# Reading a nanobody interface on an anti-anti-sigma factor

The surface this nanobody covers belongs to an anti-anti-sigma factor from Actinophytocola, possibly a single domain of the protein. It spans two helices, the strand between them and an arginine-bearing tail.

Target: MTSTGPEKSSPVTILIDGASGISVTGILDATTLPELNRAVLEFFDRAAGSEIDVLTLDLSTVSACDGAASAAVRHAQSVCADRAMALRVVPSEAVRQVMAPRR

Starting nanobody: QVQLQESGGGLVQAGGSLRLSCAASGTISNVKAAGWYRQAPGKEREFVAAINMFEDPDYADSVKGRFTISRDNAKNTVYLQMNSLKPEDTAVYYCAVSLFDFEDLDQNPYWGQGTQVTVSS

Modelled complex:
Amino acid sequence: MTSTGPEKSSPVTILIDGASGISVTGILDATTLPELNRAVLEFFDRAAGSEIDVLTLDLSTVSACDGAASAAVRHAQSVCADRAMALRVVPSEAVRQVMAPRR
Amino acid sequence: QVQLQESGGGLVQAGGSLRLSCAASGTISNVKAAGWYRQAPGKEREFVAAINMFEDPDYADSVKGRFTISRDNAKNTVYLQMNSLKPEDTAVYYCAVSLFDFEDLDQNPYWGQGTQVTVSS
Repeated sequence: MTSTGPEKSSPVTILIDGASGISVTGILDATTLPELNRAVLEFFDRAAGSEIDVLTLDLSTVSACDGAASAAVRHAQSVCADRAMALRVVPSEAVRQVMAPRR
Repeated sequence: QVQLQESGGGLVQAGGSLRLSCAASGTISNVKAAGWYRQAPGKEREFVAAINMFEDPDYADSVKGRFTISRDNAKNTVYLQMNSLKPEDTAVYYCAVSLFDFEDLDQNPYWGQGTQVTVSS
């Protein structure tokens, strides 16, 4: 018998501010990534008709992450590019380490 | 859809300095990784330096300590400060940018037209 249920989500708080963007506090990993990806789409649904030209993805209070940080940034970039929007990302140290150059 | 404009090349004496600039523009400009490559006559293009969206740099061993890469996130512009230039730094310098990360930069960059740097002895 195998357990096929999802793990409980890691603790994360995602806030959408239609004037500023999205901020993420807590753990950004595979279990929380889908919620963040949905928040990016929801930000643009809320922003419909406004004259914003930049999404700020504030990850400065992400305390721990894995490769989900890169995946989240790639997803947000793709959504922004489809809408002719710029993406600005503010990292925490945890995010910076995961996304550092590996030369 | 990304247009790159390099500037700052030229002729300089050995030991001198130059600063290259690369501005990205177009319908959508959202550069996440950028870098500089160079190609001397008769040689293959080689990596010089790269920088990610968080301003973490990476350098070829041959330029470490002499070259500094930086960027202005608000302007989608990347800079290469080249100090202590040597004749072997003579090459056409190409800006390369990617909409994603360093992996994308290595595989599918957008390229500039190049700017000539000539270092005389």

Numbering runs sequentially along each chain, not by an antibody scheme. Every structure and every change in binding described here comes from calculation rather than experiment. Each mutant is built on the running best and compared with it, beginning with the starting nanobody. Replacements are always in the binder.

## F54->Y/D56->Q

What happens when CDR2 gains a hydroxyl and loses a charge?

Result: Predicted affinity falls. F54 originally rests against the target's V89, P91 and M99, while D56 forms a salt bridge with target R96. The mutant cannot be placed reliably, but a hydroxyl may suit that nonpolar patch poorly, and glutamine cannot pair charges.

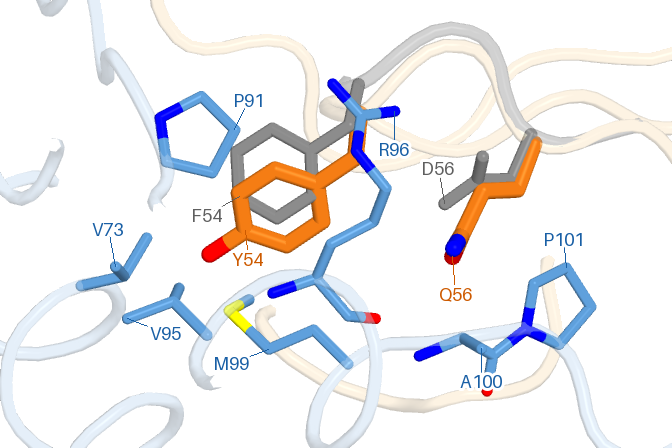
F54->Y/D56->Q near target P91, R96 and M99, designs superposed, with old side chains gray, new ones orange and target residues blue. Throughout, dashed lines are the polar contacts of just the one model drawn; the discussion ignores those that don't recur across predictions.

## D56->N/D58->E/F102->H

How do these modest changes in CDR2 and CDR3 fare?

Result: The calculation disfavors them. Asparagine removes the charge facing target R96, glutamate lengthens the acid paired with target R103, and histidine puts a more polar ring where F102 meets target P101. With no dependable pose, the cause stays open.

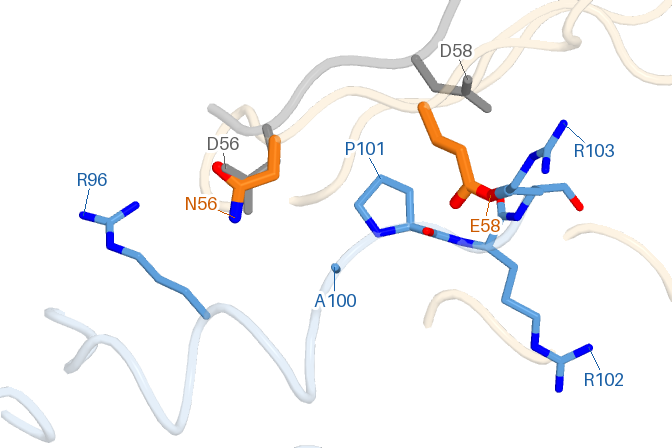
D56->N and D58->E beside target R96, P101 and R103.

## F54->I/D58->W

What if CDR2 gives up one ring and acquires another?

Result: The modelled interaction gets weaker, and its geometry is uncertain. Isoleucine may cover the target's V89, P91 and M99 less fully than phenylalanine, while tryptophan cannot keep the salt bridge to target R103.

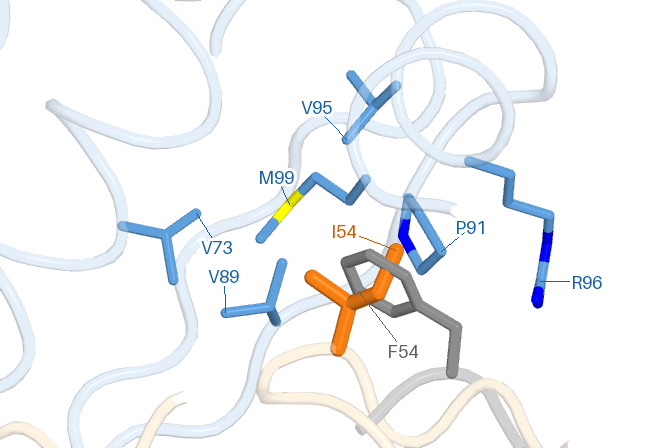
F54->I among target V89, P91 and M99.

## D56->Y/D58->P/D106->R

What follows from exchanging these aspartates in CDR2 and CDR3?

Result: This mutant is expected to be a weaker binder. The acids pair with the target's R96 and R103 in the starting design. No trustworthy pose emerges, though removing them and adding a positive charge plausibly works against an arginine-rich surface.

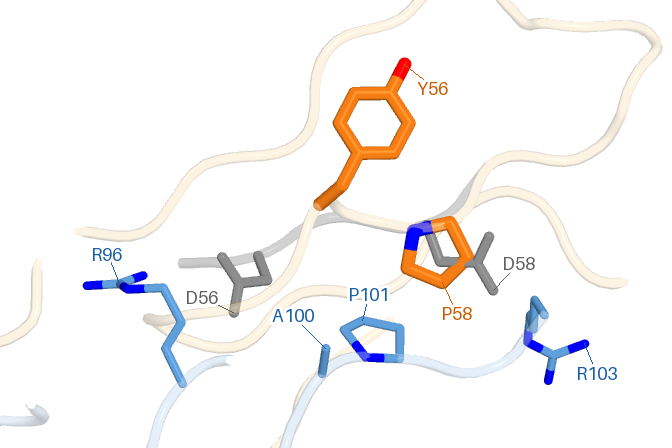
D56->Y/D58->P near target R96, P101 and R103, designs superposed.

## N30->L/F54->Y/F100->S

What does a replacement in every CDR do?

Result: Predicted affinity drops. N30 only grazes target Q77, whereas F54 covers the nonpolar patch and F100 lies against target R74. Tyrosine at 54 again accompanies a loss, but again in company, and the mutant's own contacts are unresolved.

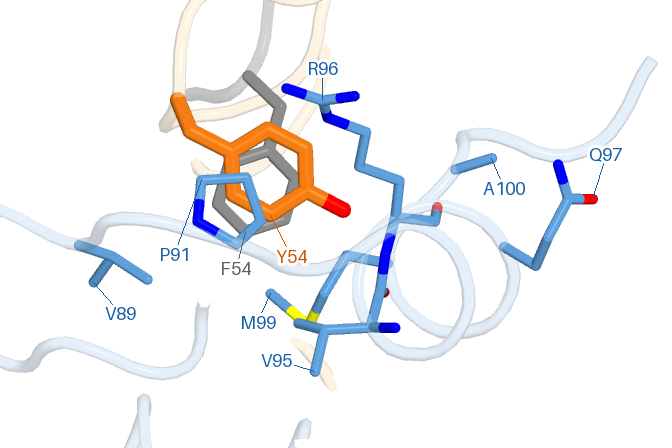
F54->Y beside target V89, P91 and M99.

## K32->E/P57->R

How does a charge reversal in CDR1 combine with an arginine in CDR2?

Result: The pair is disfavored by the calculation. K32 hydrogen-bonds to target Q77, and P57 brushes target P101. Arginine might be repelled by the basic tail, or losing proline might loosen the loop; the model offers no firm pose to check.

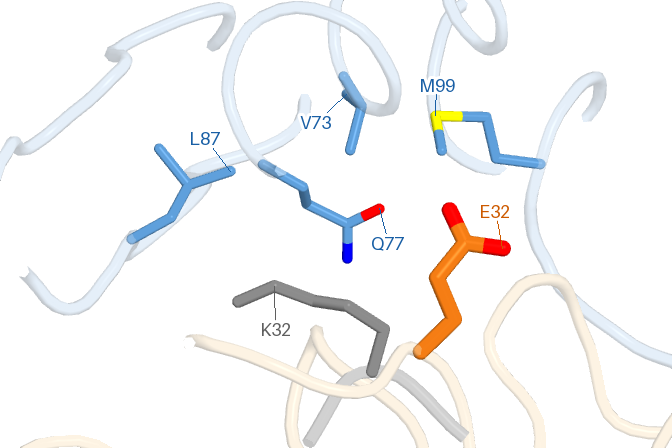
K32->E near target V73 and Q77.

## N52->V/D58->E

What about valine and glutamate in CDR2?

Result: Binding is predicted to weaken. N52 hydrogen-bonds to the backbone of target M99, which a valine side chain cannot do. Glutamate keeps the charge facing target R103 but alters its reach. The placement is too uncertain to separate these effects.

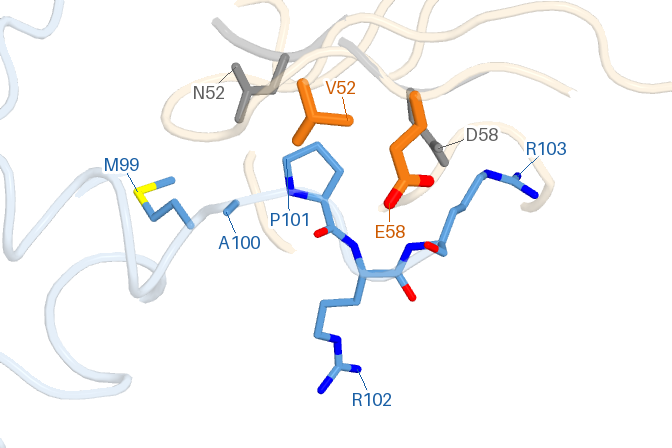
N52->V/D58->E along target M99 to R103, designs superposed.

## A33->L/F100->W/E103->R

What happens with bulkier residues in CDR1 and CDR3, including a charge reversal?

Result: Predicted affinity rises sharply, and this mutant becomes the running best. L33 reaches target P101, where alanine made no steady contact. W100 still lies against target R74 and adds a backbone hydrogen bond to it.

Binder E103 hardly met the target. Its replacement, arginine, lies along target V98 and M99, hydrogen-bonds to the V98 backbone and pairs backbone to backbone with target R102. Together the gains apparently outweigh the like charge of R102 and the loss of two binder contacts, D101 with target R74 and F102 with target P101.

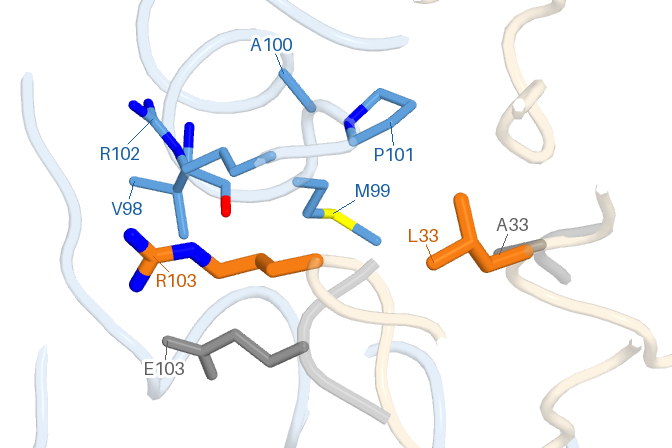
A33->L and E103->R along target V98 to R102, designs superposed.

## K32->G/D106->E

What comes of removing a CDR1 side chain and lengthening one in CDR3?

Result: The calculation favors this mutant, which is carried forward. G32 gives up lysine's hydrogen bond to target Q77, and position 106 now has no steady contact as either acid. Binder F102 gains packing against target R74 and Q77, so glycine may make room for CDR3 to settle.

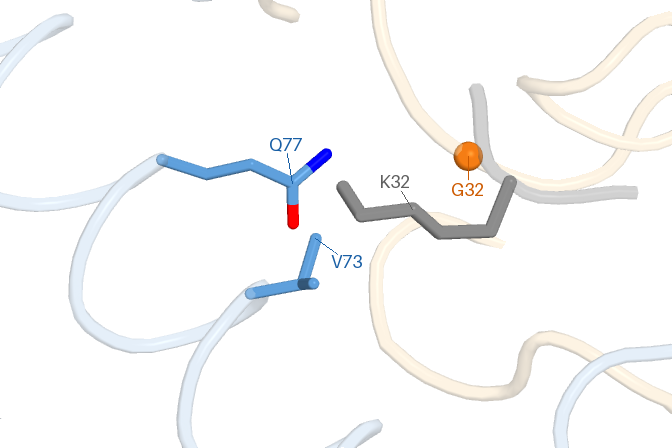
K32->G beside target V73 and Q77.

## L99->V/L105->F/Q107->N

Do these CDR3 replacements make a difference?

Result: The modelled interaction gets stronger, and all are kept. L99 only skims target Q77, whereas V99 makes a backbone hydrogen bond to it. Binder W100 gains contact with target Q77 and S78, and binder R103 with target A100. Positions 105 and 107 stay clear of the target, so any contribution from them is presumably indirect.

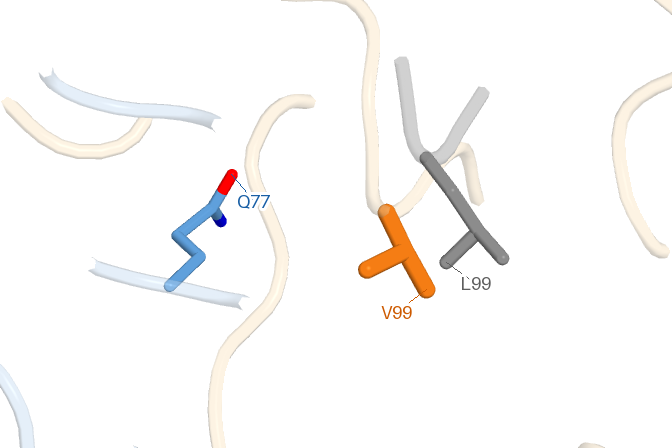
L99->V next to target Q77.

## W100->D/F102->L

What if CDR3 trades two aromatic rings for an acid and a leucine?

Result: The mutant is expected to be a stronger binder and becomes the running best. D100 makes only glancing contact with target R74, giving up tryptophan's packing and backbone hydrogen bond. L102 fits against target V73, R74 and M99, where phenylalanine met S70, V73, Q77 and M99.

Elsewhere, binder V31 meets target Q77, F54 meets target R96, and D101 forms a salt bridge with target R102. The benefit may lie in this wider adjustment.

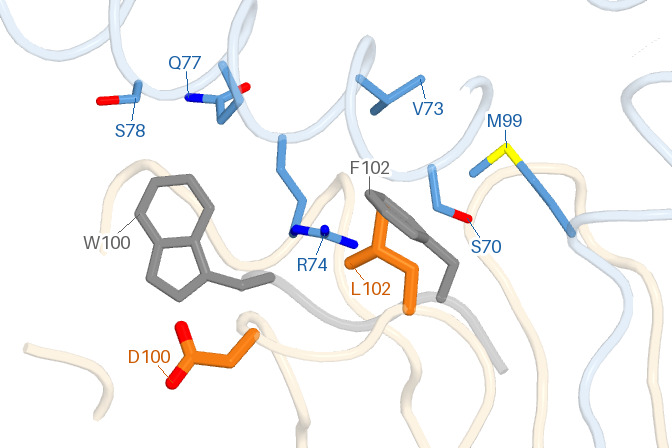
W100->D/F102->L among target V73, R74, Q77 and M99.

## T27->I/D56->L/R103->Y

How does each CDR take a more hydrophobic residue?

Result: Predicted affinity falls steeply, and no convincing pose is found. T27 is peripheral, but D56 pairs with target R96, and binder R103 hydrogen-bonds to the backbone of target V98 and A100. Leucine cannot form the salt bridge, and tyrosine is unlikely to reproduce arginine's bonds.

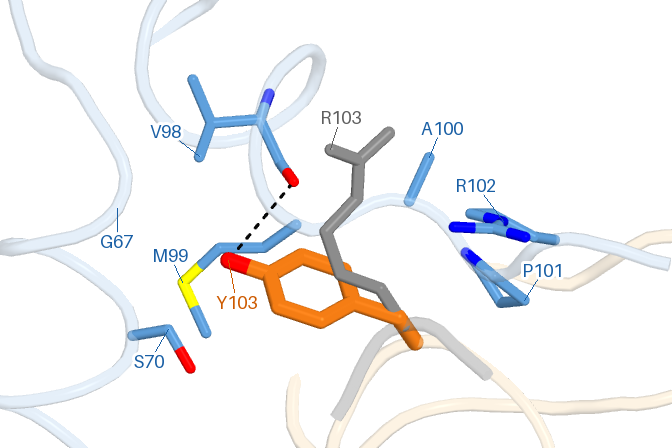
Binder R103->Y near target V98, M99, A100 and R102.

## Y59->M/D104->L

What do methionine in CDR2 and leucine in CDR3 bring?

Result: The modelled interaction weakens. M59 retains the backbone hydrogen bond to target R103. L104, however, scarcely reaches target R102, with which aspartate formed a salt bridge, and D101 loses its bridge there too. Lost charge pairing is a likely cause, although binder F54 and R103 also shed some packing.

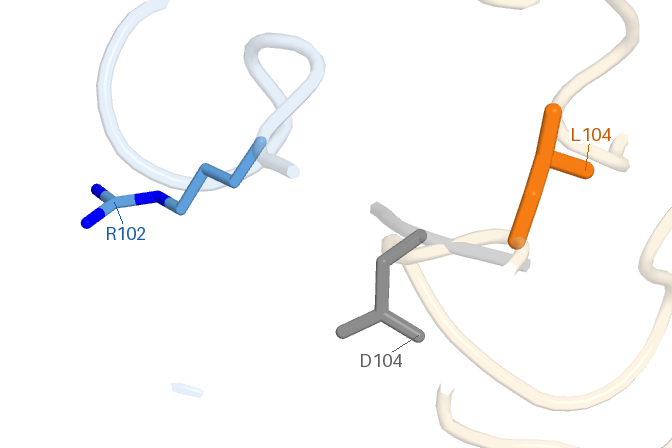
D104->L beside target R102.

## M53->I/L102->Y

How does a branched residue in CDR2 go with a tyrosine in CDR3?

Result: The calculation disfavors the combination. Y102 spreads across the target's S70, V73, R74, Q77 and M99, adding hydrogen bonds to Q77 and the R74 backbone. Yet I53 loses methionine's packing on target V73 and V89. That loss may outweigh the new bonds, or the hydroxyl may itself be costly to bury.

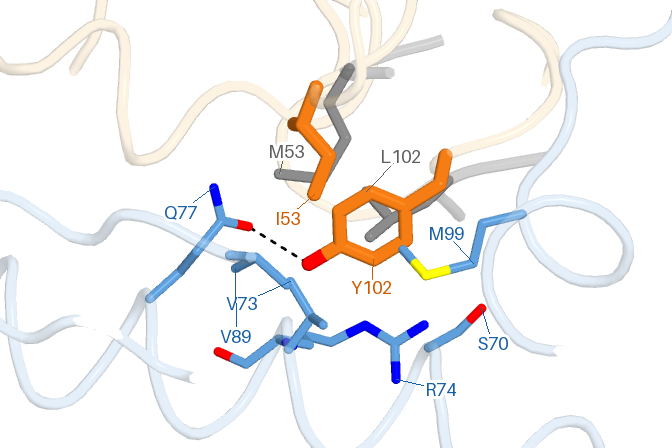
M53->I/L102->Y among target V73, R74, Q77 and V89.

## I28->V/N52->K/D58->G

What is the effect of two smaller residues and a lysine across CDR1 and CDR2?

Result: This mutant is expected to be a much weaker binder, with no settled pose. In the running best, I28 touches target Q77, D58 lies against target R103, and N52 bonds to the target's M99 backbone beside P101. Lysine may be too long for that spot, and it adds positive charge near the basic tail.

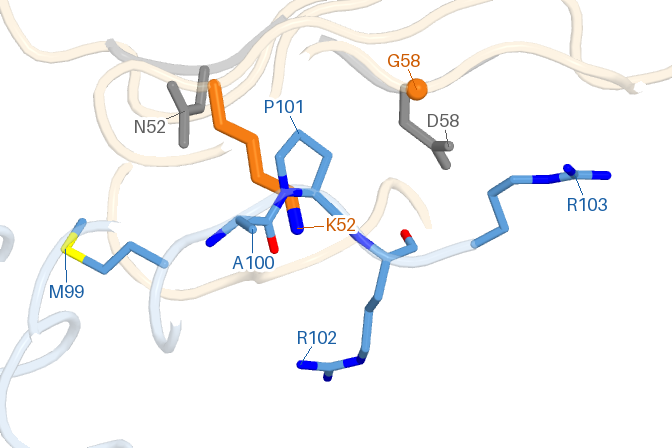
N52->K and D58->G along target M99 to R103, designs superposed.

## D58->N/L102->F

What if position 58 becomes an amide and 102 returns to phenylalanine?

Result: Predicted affinity is essentially unchanged, and the running best stays. N58 trades contact with target R103 for P101 and a hydrogen bond to the R102 backbone. F102 extends leucine's contacts to target S70 and Q77. New backbone bonds to that helix may offset the loss of D101's salt bridge.

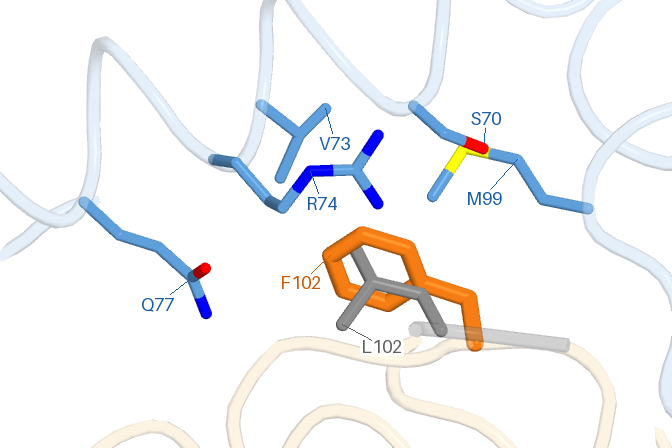
L102->F against target S70, V73, R74, Q77 and M99.

## V31->T/L102->F

How does the same phenylalanine fare with a threonine in CDR1?

Result: The calculation shows no clear preference, so neither replacement is kept. T31 loosens valine's contact with target Q77, while F102 keeps leucine's partners and adds S70. D101 loses its salt bridge as binder D61 gains one with target R103. Position 102 appears to accept either hydrophobic side chain.

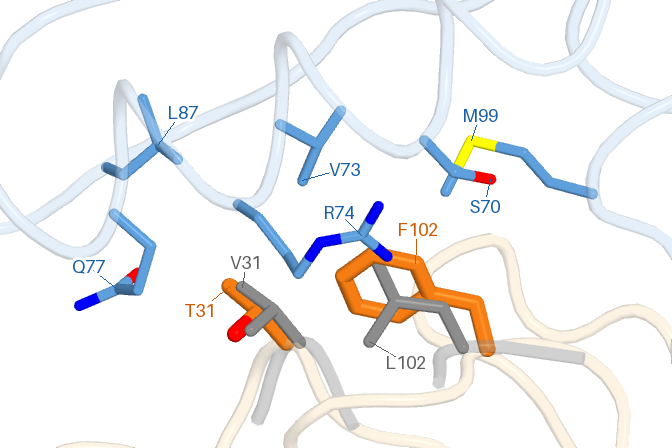
V31->T/L102->F near target V73, R74, Q77 and M99.

## Y59->D/L102->D

What happens when CDR2 and CDR3 each gain an aspartate?

Result: Predicted affinity declines. D59 preserves the backbone bond to target R103, and D102 gains a salt bridge with target R74 and a hydrogen bond to S70. However, leucine's packing on V73 and R74 disappears, and binder K64 approaches the like charge of target R103. The new polar bonds seem not to repay these costs.

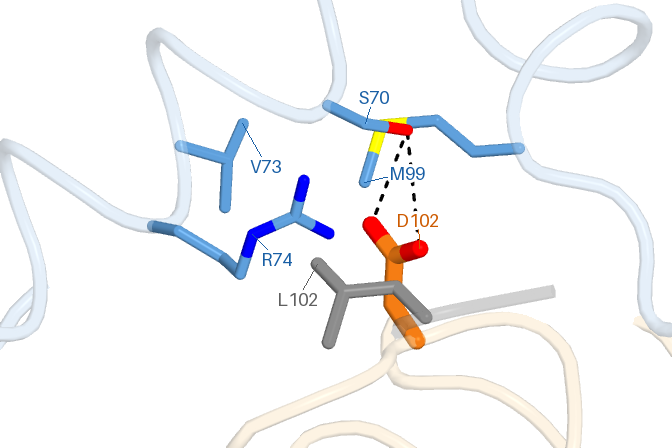
L102->D among target S70, V73, R74 and M99.

## What the predictions favor

The best design overall is the running best established by W100->D/F102->L. It also carries K32->G, A33->L, L99->V, E103->R, L105->F, D106->E and Q107->N. It is predicted to bind far more strongly than the start, with a confidently modelled interface.

Final nanobody: QVQLQESGGGLVQAGGSLRLSCAASGTISNVGLAGWYRQAPGKEREFVAAINMFEDPDYADSVKGRFTISRDNAKNTVYLQMNSLKPEDTAVYYCAVSVDDLRDFENNPYWGQGTQVTVSS

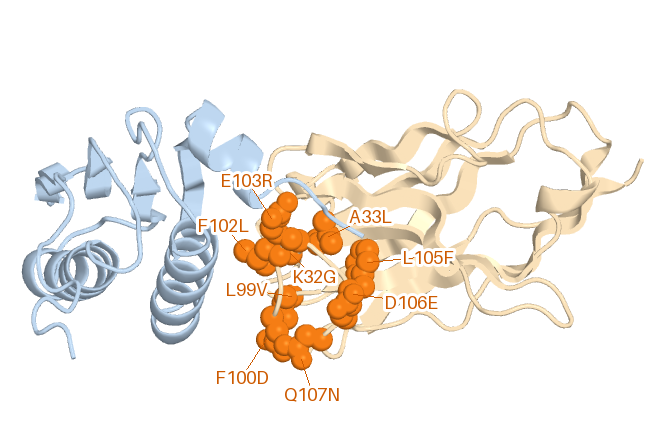
The final complex, target pale blue and binder pale orange, with side chains that differ from the start as orange spheres.

Because replacements come in groups, preferences at single positions remain inferences. The predictions favor hydrophobic cover for the target's V73, V89, P91 and M99, shared among binder M53, F54 and leucine or phenylalanine at 102. Binder L33 covers target P101, while I28 and V31 rest against target Q77 beside a glycine at 32.

The target's exposed backbone from V98 to A100 calls for hydrogen-bond donors, supplied by binder N52 and R103. Its arginines suit well-placed acids, with D56 facing R96, and D101 and D104 facing R102. D101's bridge appears dispensable, position 58 tolerates asparagine, and position 100 needs no aromatic ring.

The calculations argue against combinations that strip the charge from binder 56 or 104, replace N52 or R103, or disturb M53 and F54. They also discourage trading hydrophobic packing at 102 for a charge, even one that forms a salt bridge.